Researcher: The target is guanine nucleotide-binding protein G(o) subunit alpha.

Target sequence: TYMYISAFCLVANRMHESLMLFDSICNNKFFIDTSIILFLNKKDLFAEKIKKSPLTICFPEYTGPNTYEDAAAYIQAQFESKNRSPNKEIYCHMTCATDTNNIQVVFDAVTDIIIANNLRGCGLY

Starting minibinder: DERLEMLREMLPQQLQYLRYLMNSFEKKVARKIKSSPEYARIFSLAKKIMEDFEKNPDSFSLEELRDDLLIVREAIKIIRQ

A model of the two together, with the target as the first chain:
Amino acid sequence: TYMYISAFCLVANRMHESLMLFDSICNNKFFIDTSIILFLNKKDLFAEKIKKSPLTICFPEYTGPNTYEDAAAYIQAQFESKNRSPNKEIYCHMTCATDTNNIQVVFDAVTDIIIANNLRGCGLY
Amino acid sequence: DERLEMLREMLPQQLQYLRYLMNSFEKKVARKIKSSPEYARIFSLAKKIMEDFEKNPDSFSLEELRDDLLIVREAIKIIRQ
Repeated sequence: TYMYISAFCLVANRMHESLMLFDSICNNKFFIDTSIILFLNKKDLFAEKIKKSPLTICFPEYTGPNTYEDAAAYIQAQFESKNRSPNKEIYCHMTCATDTNNIQVVFDAVTDIIIANNLRGCGLY
Repeated sequence: DERLEMLREMLPQQLQYLRYLMNSFEKKVARKIKSSPEYARIFSLAKKIMEDFEKNPDSFSLEELRDDLLIVREAIKIIRQ
């Protein structure tokens, strides 16, 4: 099973460009059946930014509360909604800027879950 | 154990996302639950996981964290269908 890693910043004025790039990557012919680990970085800076700036600045249609938890989940939903393939999953993990060592551990944990799920089939339910 | 610690970090993030989706798509979730006993069971299990994790997040074994993440991810996938 192949996995691809993609990473974007939560505190970007370029959020819509990030979404467009992710849309292109995850629906690319070469990755259409390849699950993706999506890292949304700088969650600590985002948590501070959301206190001062409403999410509607980047997402005018957003109607939820201006809290870290709901704003972050909304952004995750925007990225995951770009996946058009029913045959793959997007595994989103939010990280602080200083979590560089977590990338390999997250990759290993997600890979283990995917391999275990494939070996079990539908028996977990 | 680095894998165990990572799963302990991942589960709450996925639970938060699932909670957001269930609140945002409340009518769709209700329709999915009525449409399939298996979907109803998956959402019941996911809600139980939310409650259990809130009470004692450190009590989960590696196997429990892995199995629970799979259940939570399946609930998310059903909502996003």

Modeller: Every structure and binding outcome here is predicted rather than measured.

Researcher: Suppose Q13F is introduced into the binder. What happens to its binding?

Modeller: It is predicted to weaken. The binder's Q13, in helix 1, lies against target M94 and hydrogen-bonds to its backbone. With phenylalanine there, no reliable bound arrangement emerges. The ring cannot form that hydrogen bond, which may account for the loss. The starting design remains the current lead.

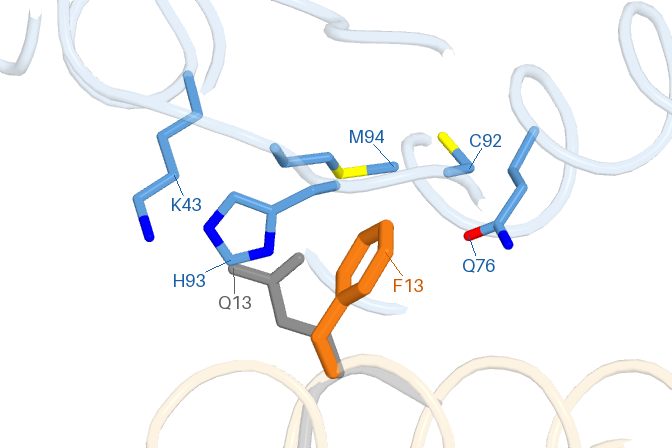
Q13F is laid onto the earlier design's pose near target C92, H93 and M94, with the old side chain gray, the new one orange and target residues blue. In every panel, a dashed line is a polar contact in that particular model; the discussion ignores those that don't recur across predictions.

Researcher: Should L70A be considered a gain-of-binding variant?

Modeller: Yes, the predicted gain is large. In helix 4, binder L70 touches target I113, N117 and L124, whereas alanine sits against A116 and N117. Helix 1 also engages differently: binder R3 gains a salt bridge to target D108, and binder L7 and M10 reach target I113 and A109, respectively. Binder M6 leaves target N102, and the salt bridges from binder D67 and K77 to target R120 and E89 disappear. A smaller side chain plausibly lets both helices settle better against the target. L70A becomes the current lead.

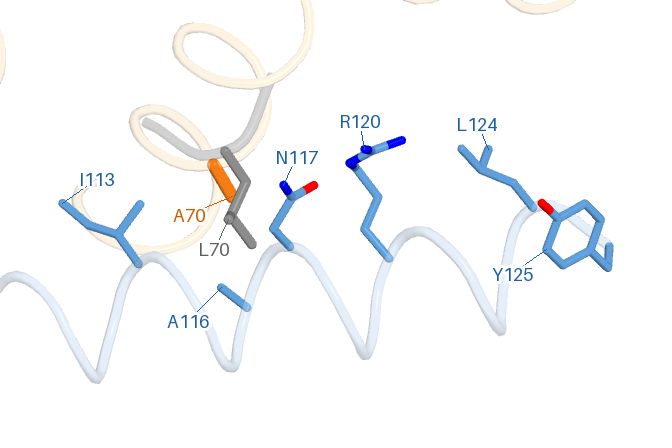
L70A is shown with target I113, A116, N117 and L124.

Researcher: True or false: R80T makes the current lead a weaker binder.

Modeller: True, it is predicted to be much weaker. In the current lead, binder R80 at the end of helix 4 hydrogen-bonds to the backbone of target N83. The threonine variant cannot be placed on the target with confidence, perhaps because the side chain is too short to reach that backbone. R80 stays.

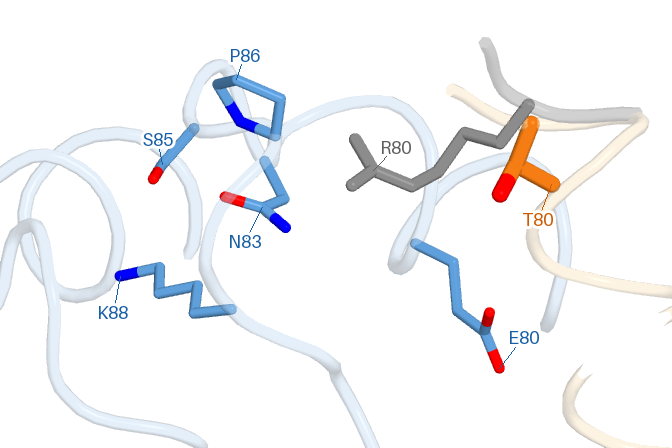
R80T is overlaid on the earlier pose beside target E80 and N83.

Researcher: How does Q13M affect the thermodynamic favourability of binding?

Modeller: It is computed to drop sharply. Methionine rests on target H93, giving up glutamine's packing and backbone hydrogen bond at target M94. The binder shifts, its R3 loses the salt bridge to target D108, and its E9 moves away from target H93 and D99. Both nonpolar replacements of Q13 fare worse, suggesting that its polar amide helps position helix 1. Glutamine is kept.

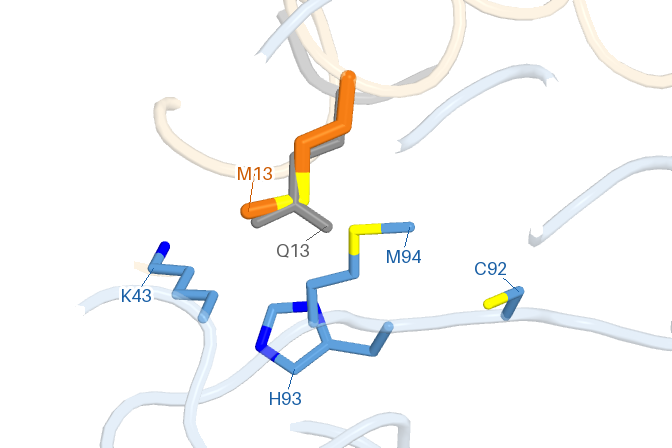
Q13M appears alongside target K43, C92, H93 and M94.

Researcher: Could Y20R weaken the interaction with the target?

Modeller: Yes, it is expected to weaken it greatly. Binder Y20, in helix 1, covers A73, Y74 and A77 on a target helix. With arginine, the binding mode becomes uncertain. A flexible, charged side chain is probably a poor substitute for a broad ring on this largely nonpolar patch. The current lead is unchanged.

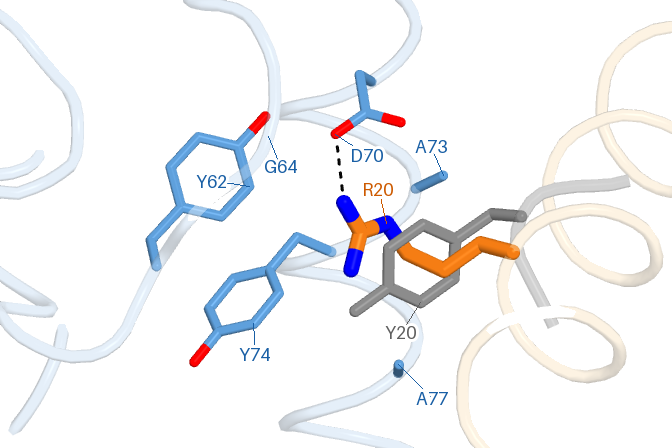
Y20R is shown near target D70, A73, Y74 and A77.

Researcher: Tell me whether L69V affects how the binder binds the target.

Modeller: It seems to: predicted binding weakens. Valine in helix 4 still touches target I113, as leucine does, but the surrounding contacts change. Binder R66 gains contact with target A116, and binder K77 pairs with target E89. Meanwhile, binder A70 loses target A116 and N117, and binder R3 loses its bridge to target D108. The shorter, branched side chain may seat the helix less well, so L69 is retained.

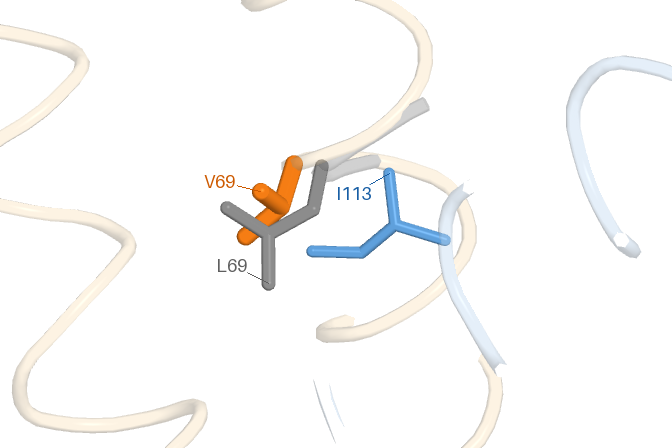
L69V is shown next to target I113.

Researcher: Suppose the binder carries M6G. What happens then?

Modeller: Modelled binding becomes far weaker. Binder M6, in helix 1, nestles among target H93, V105, V106 and A109, and the glycine variant has no dependable docked position. Glycine removes the whole side chain and tends to destabilize helices, so either effect could contribute. M6 stays.

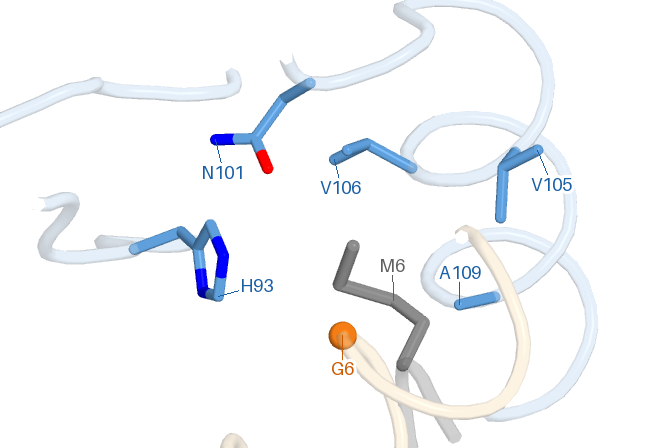
M6G is laid onto the earlier pose among target H93, V105, V106 and A109.

Researcher: Does R73A count as a gain-of-binding variant?

Modeller: No, a large loss is predicted. From helix 4, binder R73 forms salt bridges with target E80 and E89, hydrogen-bonds to the backbone of target I90 and leans on target Y91. Alanine offers neither the charge nor the reach, which likely explains why no convincing complex emerges. The replacement is dropped.

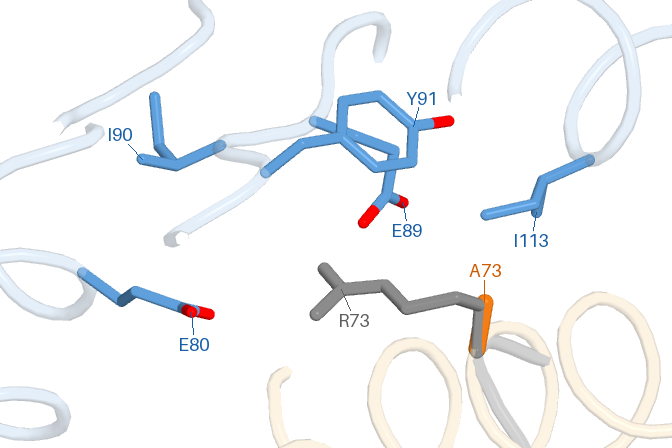
R73A is superimposed on the earlier pose with target E80, E89, I90 and Y91.

Researcher: True or false: Q16N weakens the binder's hold on the target.

Modeller: False, it is predicted to strengthen it. Like glutamine, asparagine at this helix 1 position touches target E69 and hydrogen-bonds to its backbone. The additions are elsewhere: salt bridges from binder R19 to target D70 and from binder E38 to target R120. Making the same bond with a shorter side chain may adjust the fit, though the local contacts do not establish that. The current lead is now L70A/Q16N.

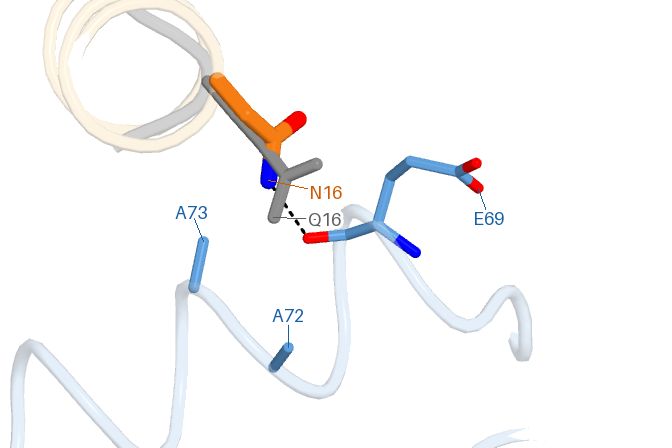
Q16N is shown beside target E69, A72 and A73.

Researcher: What does L7Q do to the favourability of binding?

Modeller: It goes down steeply in the prediction. Binder L7, in helix 1, presses against target A109 and I113, whereas glutamine only grazes A109 and D112. Binder E9 also loses its contacts with target K43 and H93, and binder E38 loses its bridge to target R120. A polar amide appears ill suited to this hydrophobic face of the target helix. Leucine remains.

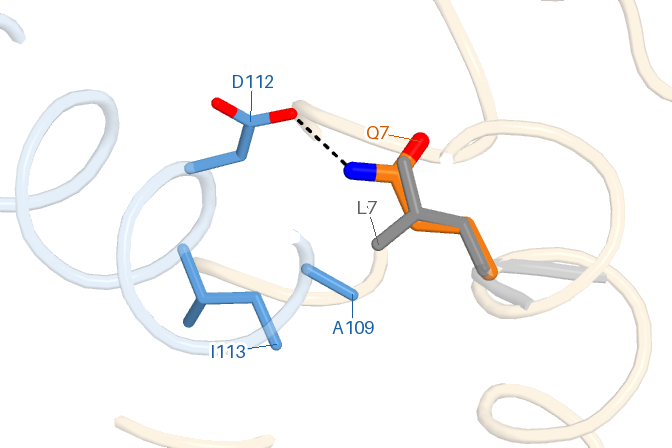
L7Q appears with target A109, D112 and I113.

Researcher: Could Y17Q weaken the interaction?

Modeller: Unlikely; predicted binding stays about the same. Binder Y17, in helix 1, spreads across target A73, Q76, A77 and E80. Glutamine keeps the contacts with A73 and Q76, adding hydrogen bonds to Q76 and the backbone of A73. Those bonds may offset the smaller footprint. With no clear gain, the current lead keeps tyrosine.

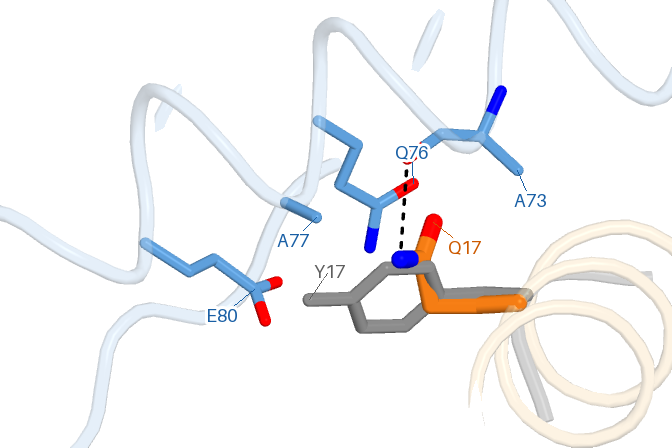
Y17Q is shown against target A73, Q76, A77 and E80.

Researcher: Tell me whether Y20M makes a difference to binding.

Modeller: It appears to: computed binding is much weaker. In the current lead, binder Y20 contacts target A73 and Y74, but methionine reaches only A73. Binder N16 also loses its hydrogen bond to the backbone of target E69. Together with Y20R, this suggests that the site favors an aromatic ring and that hydrophobicity alone is insufficient. Y20 stays.

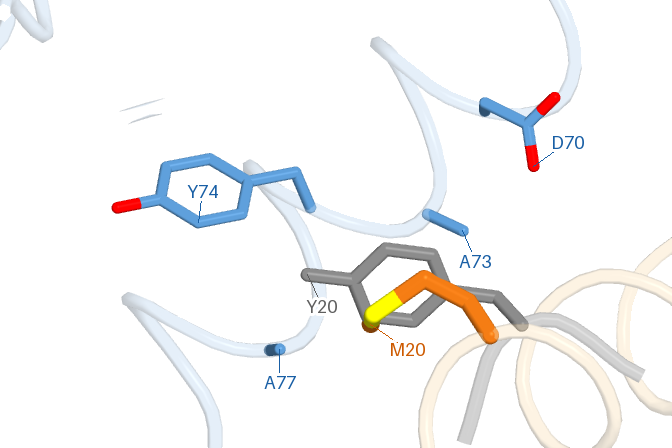
Y20M is shown with target A73, Y74 and A77.

Researcher: Suppose E9D is introduced. How does binding respond?

Modeller: It is expected to weaken greatly. Binder E9, in helix 1, forms a salt bridge with target K43 and touches H93, while lying near the target's negatively charged D99. Aspartate preserves the charge, yet the binder's placement becomes unreliable. The extra length of glutamate may be needed to reach the lysine comfortably. E9 is kept.

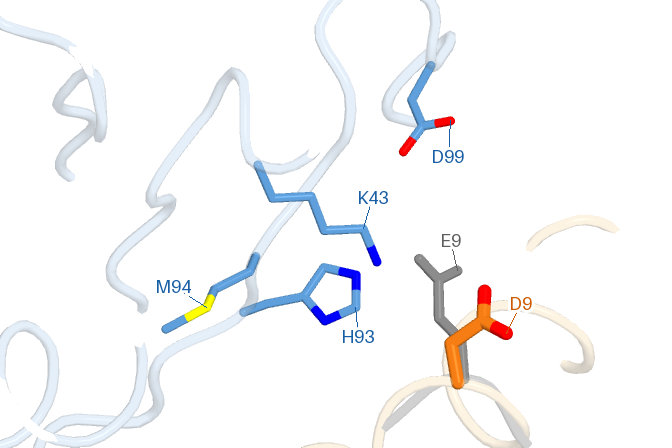
E9D is overlaid on the earlier pose near target K43, H93 and D99.

Researcher: Should L69S be considered a gain-of-binding variant?

Modeller: No, predicted binding falls heavily. Serine replaces the helix 4 leucine that meets target I113, and no well-defined complex results. It is both smaller and more polar than valine, and its larger penalty fits a need for hydrophobic bulk here. The current lead keeps L69.

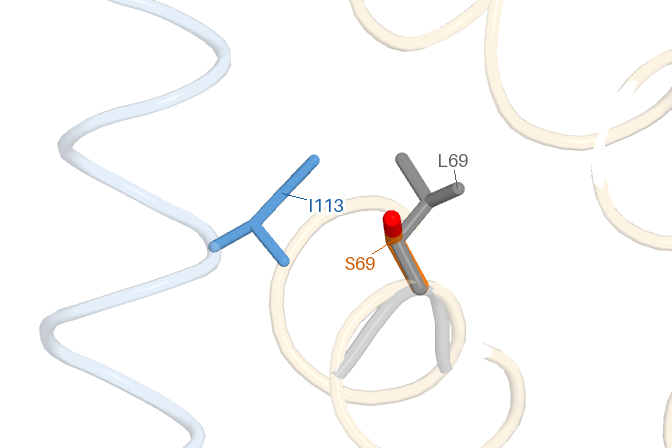
L69S is laid onto the earlier pose beside target I113.

Researcher: True or false: F25Y makes this a weaker binder.

Modeller: False, it is modelled as a stronger one. Binder position 25 lies in a loop, where neither ring makes lasting contact with the target. Elsewhere, binder R3 gains contact with target A109, and target N117 gains a hydrogen bond to the backbone of binder A70 while losing one to binder E74. The effect is presumably indirect, and the contacts do not explain it. F25Y joins the current lead.

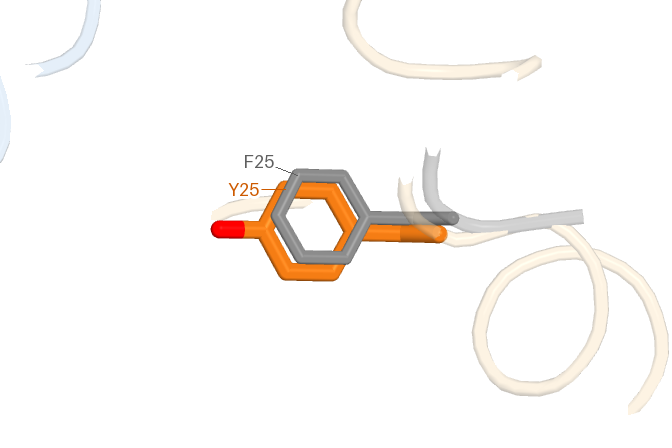
F25Y is shown with no target residue close enough to be drawn.

Researcher: How is the favourability of binding affected by Y17R?

Modeller: It is predicted to fall a long way. Arginine touches target Q76 and E80 and adds a salt bridge to E80, but gives up tyrosine's contacts with target A73 and A77. Binder R73 trades its bond to the target I90 backbone and its packing against Y91 for hydrogen bonds to target Y91 and N117. Binder Y20 gains target A77, while binder M10 loses target V106. Since glutamine is tolerated, losing the ring is unlikely to be the whole cause; the added positive charge may disturb binder R73. Y17 stays.

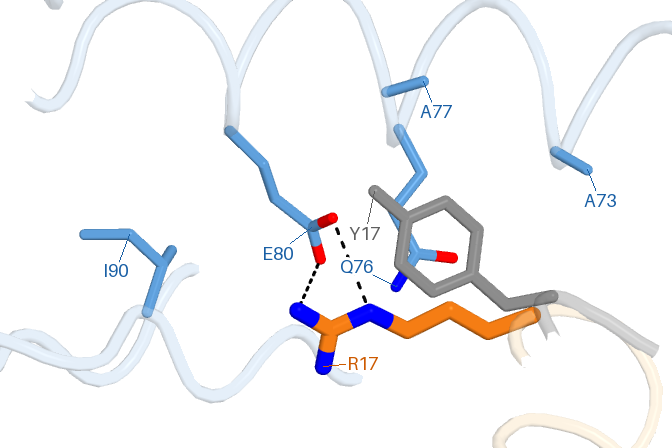
Y17R appears with target A73, Q76, A77, E80 and I90.

Researcher: Which design comes out best overall?

Modeller: L70A/Q16N/F25Y, which has a confidently modelled interface and is predicted to bind far better than the starting design.

Final sequence: DERLEMLREMLPQQLNYLRYLMNSYEKKVARKIKSSPEYARIFSLAKKIMEDFEKNPDSFSLEELRDDLAIVREAIKIIRQ

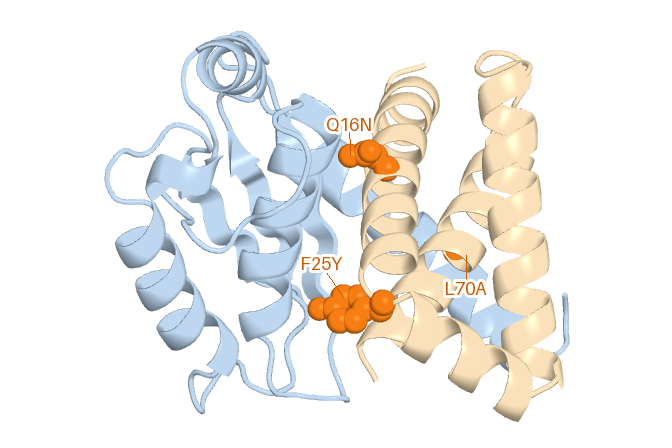
The whole final complex shows the target in pale blue and the binder in pale orange, with the side chains changed by L70A/Q16N/F25Y as orange spheres.

Researcher: What does this target want from a binder?

Modeller: The predictions favor an interface carried by binder helices 1 and 4. Hydrophobic side chains at binder M6, L7 and L69 cover the target helix running through V105, A109 and I113, while a small alanine suits binder position 70, facing target A116 and N117. Binder position 20 does best with its aromatic ring over target A73 and Y74.

The polar contacts appear to need the right reach. Binder Q13, N16 and R80 hydrogen-bond to the target backbone, binder E9 pairs with target K43, and binder R73 engages target E80 and E89. Binder position 17 accepts tyrosine or glutamine, and tyrosine is favored over phenylalanine at loop position 25, outside the interface.

The predictions argue against trimming binder positions 6, 9, 69, 73 or 80, putting a polar side chain at 7 or a nonpolar one at 13, and removing the ring at 20. They also disfavor arginine at 17, even though it adds a salt bridge.